Antibody Fv design against the GTP-dependent dephospho-CoA kinase of Pyrobaculum arsenaticum

Target kinase: MTCYKLSRRRDLFAFPYPLTVWRDPPRSVEVVRDFVESYDIRHIYTVGDVVTRNFLEYGLAPTSVAVDEKTRRGIKVEGLGLYKRVIRVNNPPGYITEEAWAAVEEAVEGGVLIKVDGEEDMLSLAFIKLAPPRSVVAYGHYLGALVAIPVDWYRDSILRLFNYLEQCQQKA

Starting Fv, numbered sequentially within VH and VL: VH: EVQLLESGGDLVQPGGSLRLSCAASGFTFSSYAMSWVRQAPGKGLEWVSAISGSGGRTNYADSVKGRFTISRDNSQNTLYLQMNSLRVEDTAVYICAKDWVYWYGYFDYWGQGTLVTVSS VL: DIQMTQSPSSLSASVGDRVTITCRASQGISSWLAWFQQKPGKAPKSLIYAASKLQSKVPTQFSGSGSGTDFTLTISSLQPEDFATYYCQQYYDYPYTFGGGTKVEIK

A model of the two together, with the target as the first chain:
């Protein structure tokens, strides 16, 4: 059973890890697209409603996506219909619950839309840990940048953040 | 609903030229790599060419390299294959295929194809 | 180029039979292999990606296995609608290449 809870050093989870793109869309998406084409990236994962919408709208279709759908007034679901497998999970703030972890395990194989009741931001860590080679995990930085983690180069550095998580007991 | 509709197949003489089109709908066209795959009558499938969603990268099978050019017009949601110096062995149904994501190499949707016949 | 050798080229089987189709790559391709079904006069239909992962809405009698160079498509209990030609495809590296196909005929 795999479940994690953020314990300490929340500041490290907010660090703008490489690649961080300080441009507004569509230019931010264009930078990631150039990277994907140049380095033969085969898997693109987005975490967050805005990132997911921007990637789909500006021409960079993700392999799988995670969204919470709670606060995105006016967000169109265009393109989300292409994800034939929809998984709903509960994930409280600061957690990666067992069901969220299991959903990401399936999602790294592709074609999955994860709908999160709670907060989805910690799922980016699960994607970074579980993604196959030739993957990028993209999420929004709270200061407005796009963060896109190429796992072949930066997985090990990012996974040090697991030192600041506690394993939690499965209670659902 | 994803739809891929090929057109432009015809009878041509060896050494001739032909341009195929594939009209795409039901998805954000520029978000996906596209490929051409061909099937000679009574034969198996042969991958021909691929193009990235932006059009910035292309790849070709050795059998067509230098003779065929893949392109796309994202404003018109159309994929193209320009075929020059056609040979009898290019006779096939040419099928448009959509990458399941931006850049993967696995095709989740296929068109019905358009027949190209090269003969004297 | 990575050559894909598919066998058998054809087979006949009865409804309910277990059918096994093999595909061998001329070099290691990890799990970057797909299986497609094609019925006469129709476009190919995607069955399996990443050697073993079922595409959405594909019936559960289909399964895939293998990694590296040796891959298998299994139909655990052949149904009348499974009459078709099956192709493997590697997408490890360009040019992408297909196996020669296996025609499955229902007795």
């Amino acid at each position: 059973m795999t479940c994690y809870k953020l314990s300490r050093r929340r500041d490290l989870f907010a660090f703008p890890y490489p690649l961080t793109v300080w441009r507004d869309p569509p230019r931010s998406v264009e930078v990631v697209r150039d990277f994907v084409e140049s380095y033969d990236i085969r898997h693109i994962y987005t975490v967050g409603d805005v990132v997911t919408r921007n990637f789909l709208e500006y021409g960079l279709a993700p392999t799988s996506v995670a969204v919470d759908e709670k606060t995105r007034r006016g967000i169109k679901v265009e393109g989300l219909g292409l994800y034939k497998r929809v998984i709903r999970v509960n994930n409280p703030p600061g957690y990666i619950t067992e069901e969220a972890w299991a959903a990401v395990e399936e999602a790294v194989e592709g074609g999955v839309l994860i709908k999160v009741d709670g907060e989805e931001d910690m799922l980016s860590l699960a994607f970074i840990k579980l993604a196959p080679p030739r993957s990028v995990v993209a999420y929004g930085h709270y200061l407005g940048a796009l963060v896109a983690i190429p796992v072949d180069w930066y997985r090990d550095s990012i996974l040090r953040l697991f030192n600041y998580l506690e394993q939690c007991q499965q209670k659902a | 609903e994803v739809q891929l509709l090929e057109s432009g197949g015809d009878l041509v003489q060896p050494g001739g030229s032909l341009r195929l089109s594939c009209a795409a709908s039901g998805f954000t066209f520029s978000s996906y790599a596209m490929s051409w795959v061909r099937q000679a009558p009574g034969k198996g499938l042969e991958w021909v060419s691929a193009i990235s969603g932006s059009g910035g990268r292309t790849n070709y099978a050795d059998s067509v390299k230098g003779r065929f050019t893949i392109s796309r017009d994202n404003s018109q949601n159309t994929l193209y294959l320009q075929m020059n110096s056609l040979r009898v062995e290019d006779t096939a149904v040419y099928i448009c295929a959509k990458d399941w994501v931006y850049w993967y190499g696995y095709f989740d949707y296929w068109g019905q194809g358009t027949l190209v016949t090269v003969s004297s | 180029d990575i050559q894909m050798t598919q066998s058998p080229s054809s087979l006949s089987a009865s409804v309910g039979d277990r059918v096994t189709i093999t595909c061998r790559a001329s070099q290691g391709i990890s799990s970057w292999l797909a299986w497609f079904q094609q019925k006469p006069g129709k476009a190919p239909k995607s069955l399996i990606y990443a050697a073993s992962k079922l595409q959405s809405k594909v019936p559960t009698q289909f399964s895939g296995s293998g990694s590296g160079t040796d891959f298998t498509l299994t139909i655990s209990s052949l149904q009348p609608e499974d009459f078709a030609t099956y192709y493997c495809q590697q997408y490890y590296d360009y040019p992408y290449t297909f196996g020669g196909g296996t025609k499955v005929e229902i007795k």

All structures and outcomes here were computed, and none was confirmed by experiment.

1. VH T28→Y and VH Y32→E were predicted to be severely harmful, so the starting Fv remained the working design. VH T28 had only grazed target L56 and E57, while VH Y32 had rested against target A61 and L82. The variant could not be placed reliably. A charge may suit that nonpolar patch poorly, but neither replacement was tested alone.

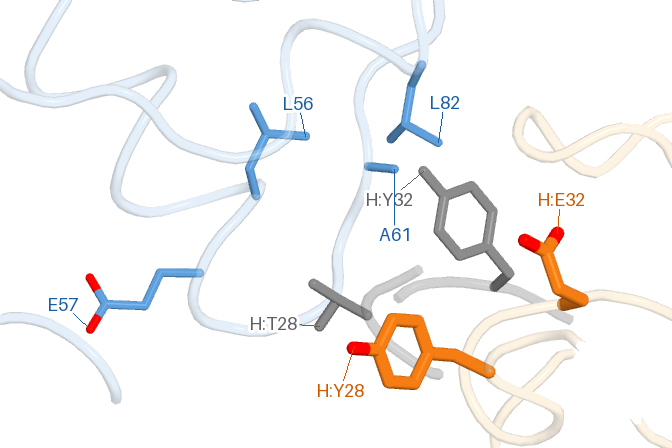
VH T28→Y and Y32→E, with old side chains in gray, new ones in orange, and target L56, E57, A61 and L82 in blue. Throughout, dashed lines are the polar contacts of just the one model drawn; only those that persist from model to model count as bonds in the text.

2. With VH S31→N and VH V101→A, predicted binding was stronger, and both were kept. VH N31 retained serine's hydrogen bonds to the target backbone at L56 and A61 and added others at G59 and L60. VH A101 gave up most of valine's contact with target P62 and T63. The added bonds may have helped, as may a new salt bridge between VL D93 and target R134.

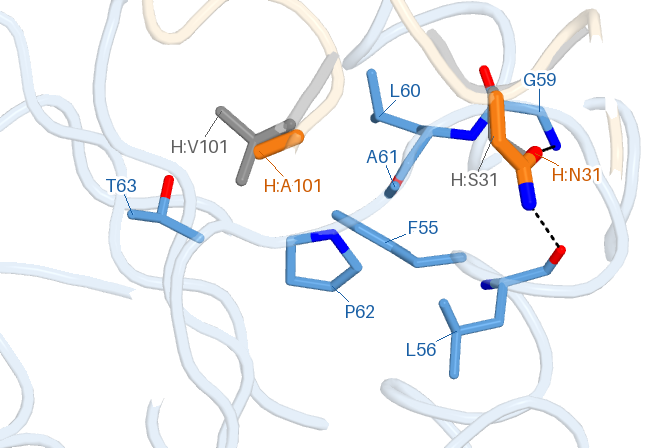
VH S31→N and V101→A beside target L56 and G59 through T63.

3. VH N31→S and VL Y96→W were computed to be slightly favorable and entered the working design. The restored serine lost the hydrogen bond to target L60 but held the others. VL W96 only brushed target R42, to which tyrosine had hydrogen bonded. VH S54 gained contact with target R33, but the contacts did not clearly explain the improvement.

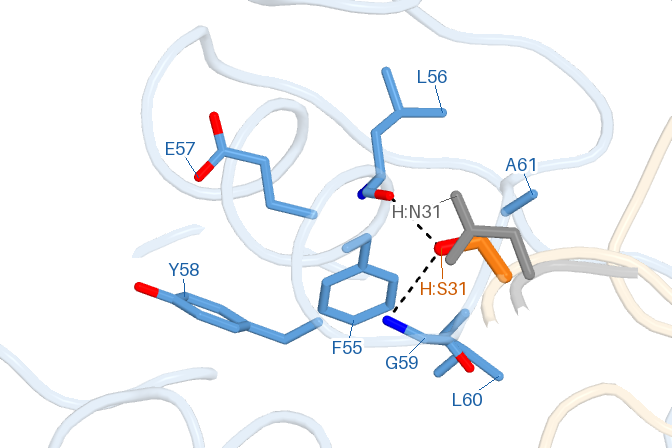
VH N31→S beside target F55 through A61.

4. Predicted affinity decreased with VH A101→L and VL Q55→E, and both were dropped. Leucine reached target P62, T63 and Y83, where alanine had made little contact, and VL E55 formed a salt bridge with target K84. Meanwhile, VH S31 lost its hydrogen bonds to target G59 and A61, which may have offset those gains.

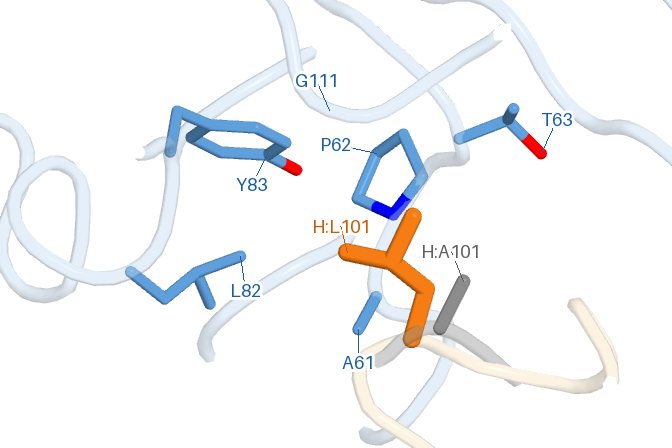
VH A101→L among target P62, T63, L82 and Y83.

5. VH S35→H, VH A50→V and VL W96→Y left predicted binding essentially unchanged and were not adopted. Neither VH position had a lasting contact with the target before or after. VL Y96 regained its hydrogen bond to target R42 while the backbone of VH W103 lost its own, possibly an even exchange.

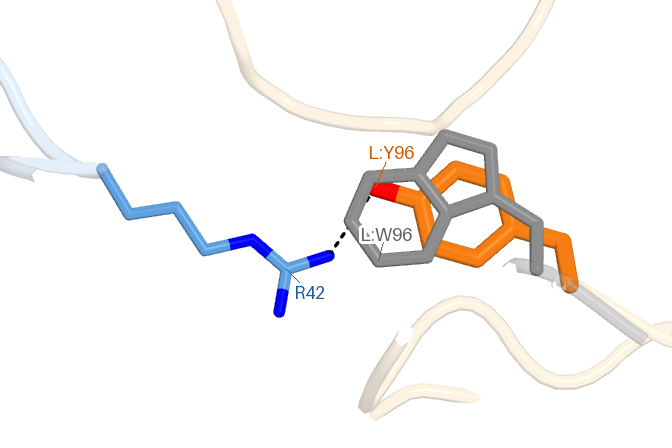
VL W96→Y next to target R42.

6. The Fv carrying VH A101→F, VH W103→F and VL W96→Y was predicted to bind slightly more tightly and became the working design. VH F101 settled among target P62, T63, L82, Y83 and G111, a site alanine had scarcely reached. VH F103 lay against target V36, E37 and R42, replacing a backbone hydrogen bond to R42, and VL Y96 made little contact. Broader packing probably outweighed the hydrogen bonds that VH S31 lost to the target backbone.

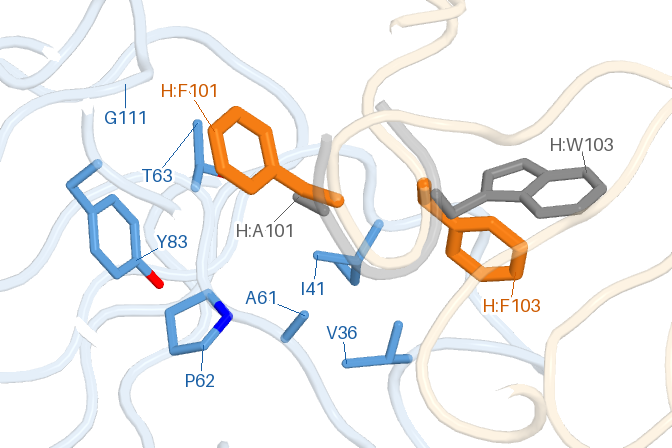
VH A101→F and W103→F with target V36, I41, P62, T63 and Y83.

7. VH F101→Q, VL W32→G, VL S56→D and VL D93→Y were computed to be strongly unfavorable and were discarded. The Fv adopted a different pose, with VH Q101 at target I41 and R42, and VL position 56 moved from target K84 to D40 and R134. VL G32 lost tryptophan's contacts with target H43, E109 and P132, and VL Y93 lost aspartate's salt bridges to target R42 and R134. Removing several anchors together probably undid the original pose.

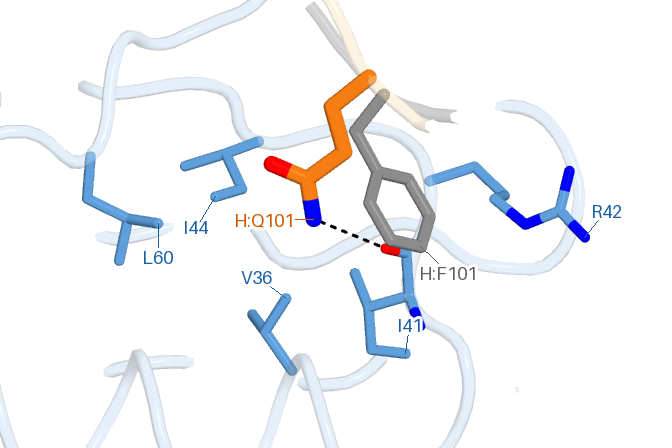
VH F101→Q, with the old binder laid onto the new pose, near target V36, I41, R42, I44 and L60.

8. Predicted binding was much weaker with VH S30→N, R57→H, F101→S and F103→H, so none was kept. VH H57 lost arginine's salt bridge to target D40, and the small VH S101 largely vacated the site around target P62 and Y83. VH H103 made hydrogen bonds to target I41 and R42, while VH position 30 stayed peripheral. The lost charge and packing were both plausible causes, which this round could not separate.

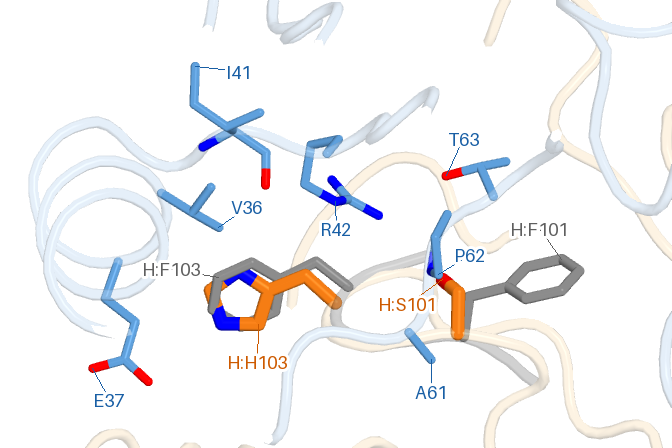
VH F101→S and F103→H with target E37, I41, R42, P62 and T63.

9. VH N59→Y and F101→M, together with VL Q55→E, S56→D and Y92→W, were predicted to be slightly helpful, and all were carried forward. VH Y59 added a hydrogen bond to target D40, and VL E55 and D56 each formed a new salt bridge with target K84. VH M101 still met target T63, L82 and Y83, and VL W92 traded a backbone bond to target R42 for contact with P132. The new polar pairings may have compensated for methionine's smaller footprint.

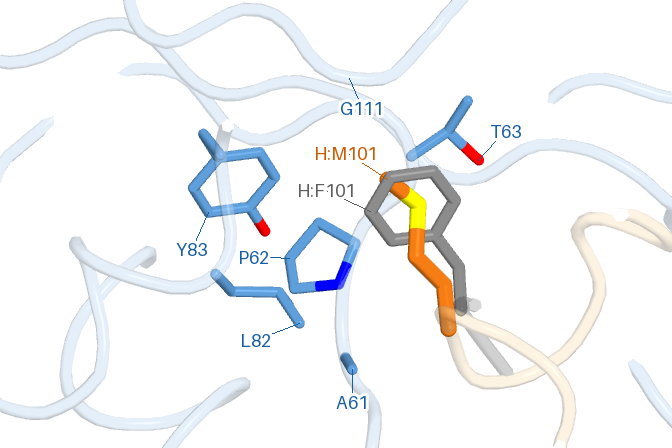
VH F101→M among target P62, T63, L82, Y83 and G111.

10. Predicted affinity increased slightly with VH K57 and F101 in place through VH R57→K and M101→F, alongside VL S30→R, S31→T and W92→E.

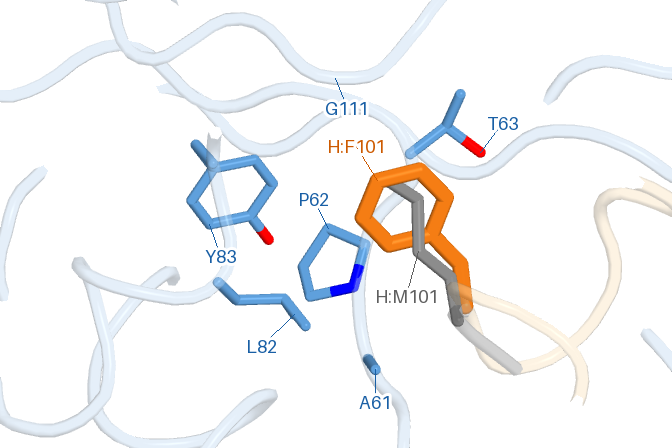
VH M101→F among target P62, T63, L82, Y83 and G111.

11. VH S30→R and VL T31→S, made on a working design that now held all the replacements of round 10, were predicted to be harmless but no improvement, and were left out. Arginine reached the backbone of target E57 with a hydrogen bond that serine had lacked, while VH Y102 lost its packing against target A61. Either residue at VL position 31 only skimmed target E109.

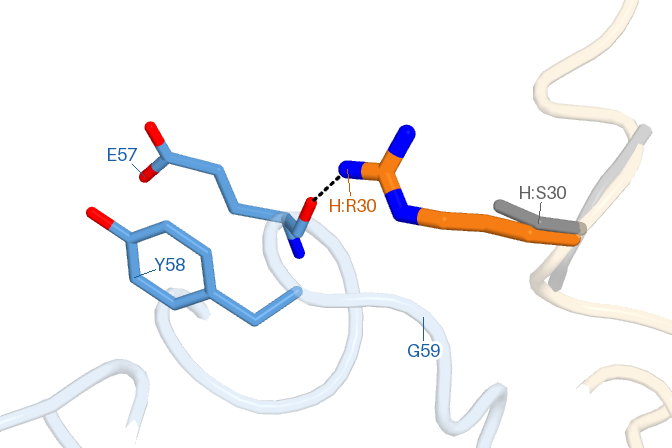
VH S30→R beside target E57, Y58 and G59.

12. With VH S31→M and K57→H, the Fv was predicted to bind more weakly, and the working design stood. Methionine spread across target L56, G59, L60 and A61, where serine had met only G59. Histidine hydrogen bonded to the backbone of target E37 but, being mostly neutral, did not replace lysine's salt bridge to target D40. That loss was a likely cause, although methionine may have contributed.

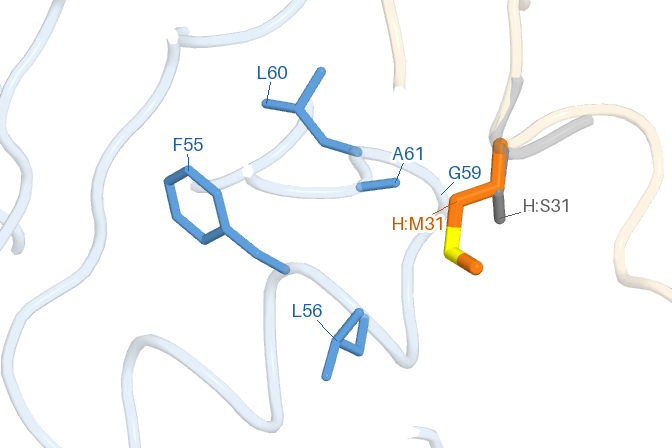
VH S31→M beside target L56, G59, L60 and A61.

13. VH K57→Y alone was computed to be unfavorable and was not retained. Tyrosine stayed against target E37 and added a hydrogen bond to target S38, but the salt bridge to target D40 disappeared. Together with the histidine variants, this suggested that the acidic patch preferred a positive charge to a neutral hydrogen-bonding group.

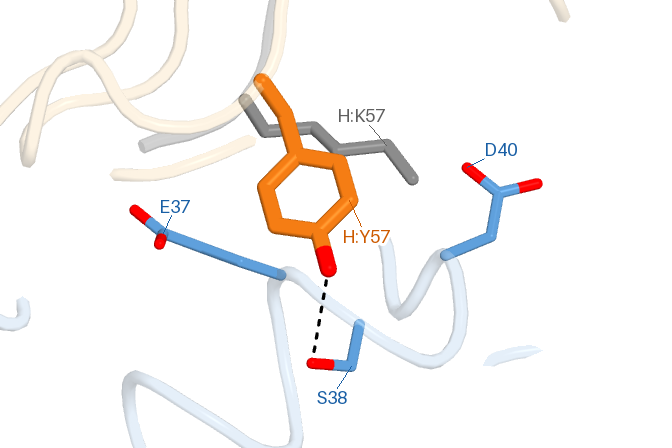
VH K57→Y with target E37, S38 and D40.

14. VH A33→S and VL T31→S made no appreciable difference to predicted affinity and were set aside. VH position 33 remained without a stable target contact. VL S31 hydrogen bonded to target E109, which threonine had only grazed, but VL D56 lost its salt bridge to target K84, perhaps cancelling the gain.

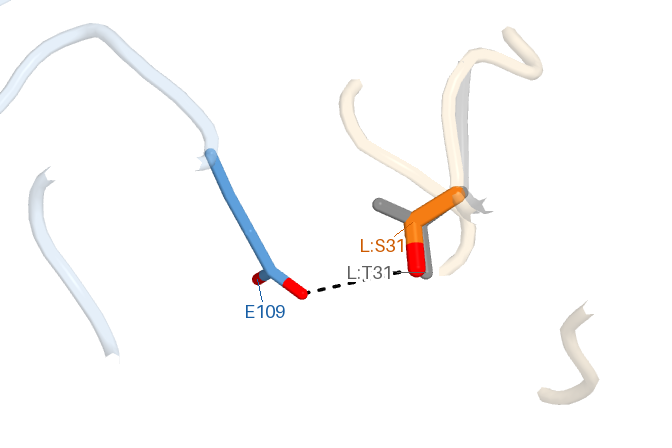
VL T31→S next to target E109.

The best design came from round 10. That round had restored the contacts of VH position 101 with target P62 and G111 and preserved the salt bridge from VH position 57 to target D40. VL R30 and T31 hardly met the target, and VL E92 gave up tryptophan's hold on target P132 and R134, so the fuller packing was a plausible but unproven source of the gain.

Its predicted binding was far stronger than that of the starting Fv, and its interface was modelled with confidence: VH: EVQLLESGGDLVQPGGSLRLSCAASGFTFSSYAMSWVRQAPGKGLEWVSAISGSGGKTYYADSVKGRFTISRDNSQNTLYLQMNSLRVEDTAVYICAKDWFYFYGYFDYWGQGTLVTVSS VL: DIQMTQSPSSLSASVGDRVTITCRASQGIRTWLAWFQQKPGKAPKSLIYAASKLEDKVPTQFSGSGSGTDFTLTISSLQPEDFATYYCQQYEDYPYTFGGGTKVEIK

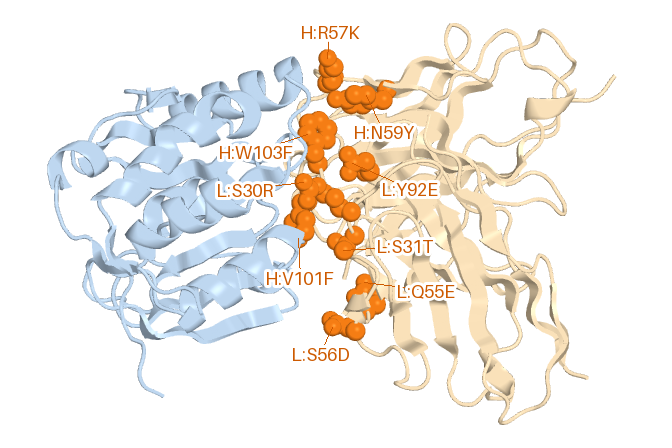
The final complex, with the target in pale blue, the binder in pale orange, and side chains that differ from the start as orange spheres.

The predictions favored a largely aromatic core at VH positions 100 to 104. Phenylalanine at VH 101 filled the site around target P62, T63, L82 and Y83, while VH Y102 and F103 covered the target helix around E37. Methionine and alanine at VH 101 also appeared in improved designs and leucine did not, so bulk alone was no guarantee.

Around that core, the predictions favored complementary charges: lysine or arginine at VH 57 for target D40, acidic residues at VL 55 and 56 for target K84, and the retained VL K53 and D93 for target E109 and R134, respectively. Only VH 57 was tested in isolation. The changes to avoid were removing its positive charge and, on the evidence of grouped replacements, putting a polar side chain at VH 101 or giving up the aromatic rings at VH 32 and VL 32.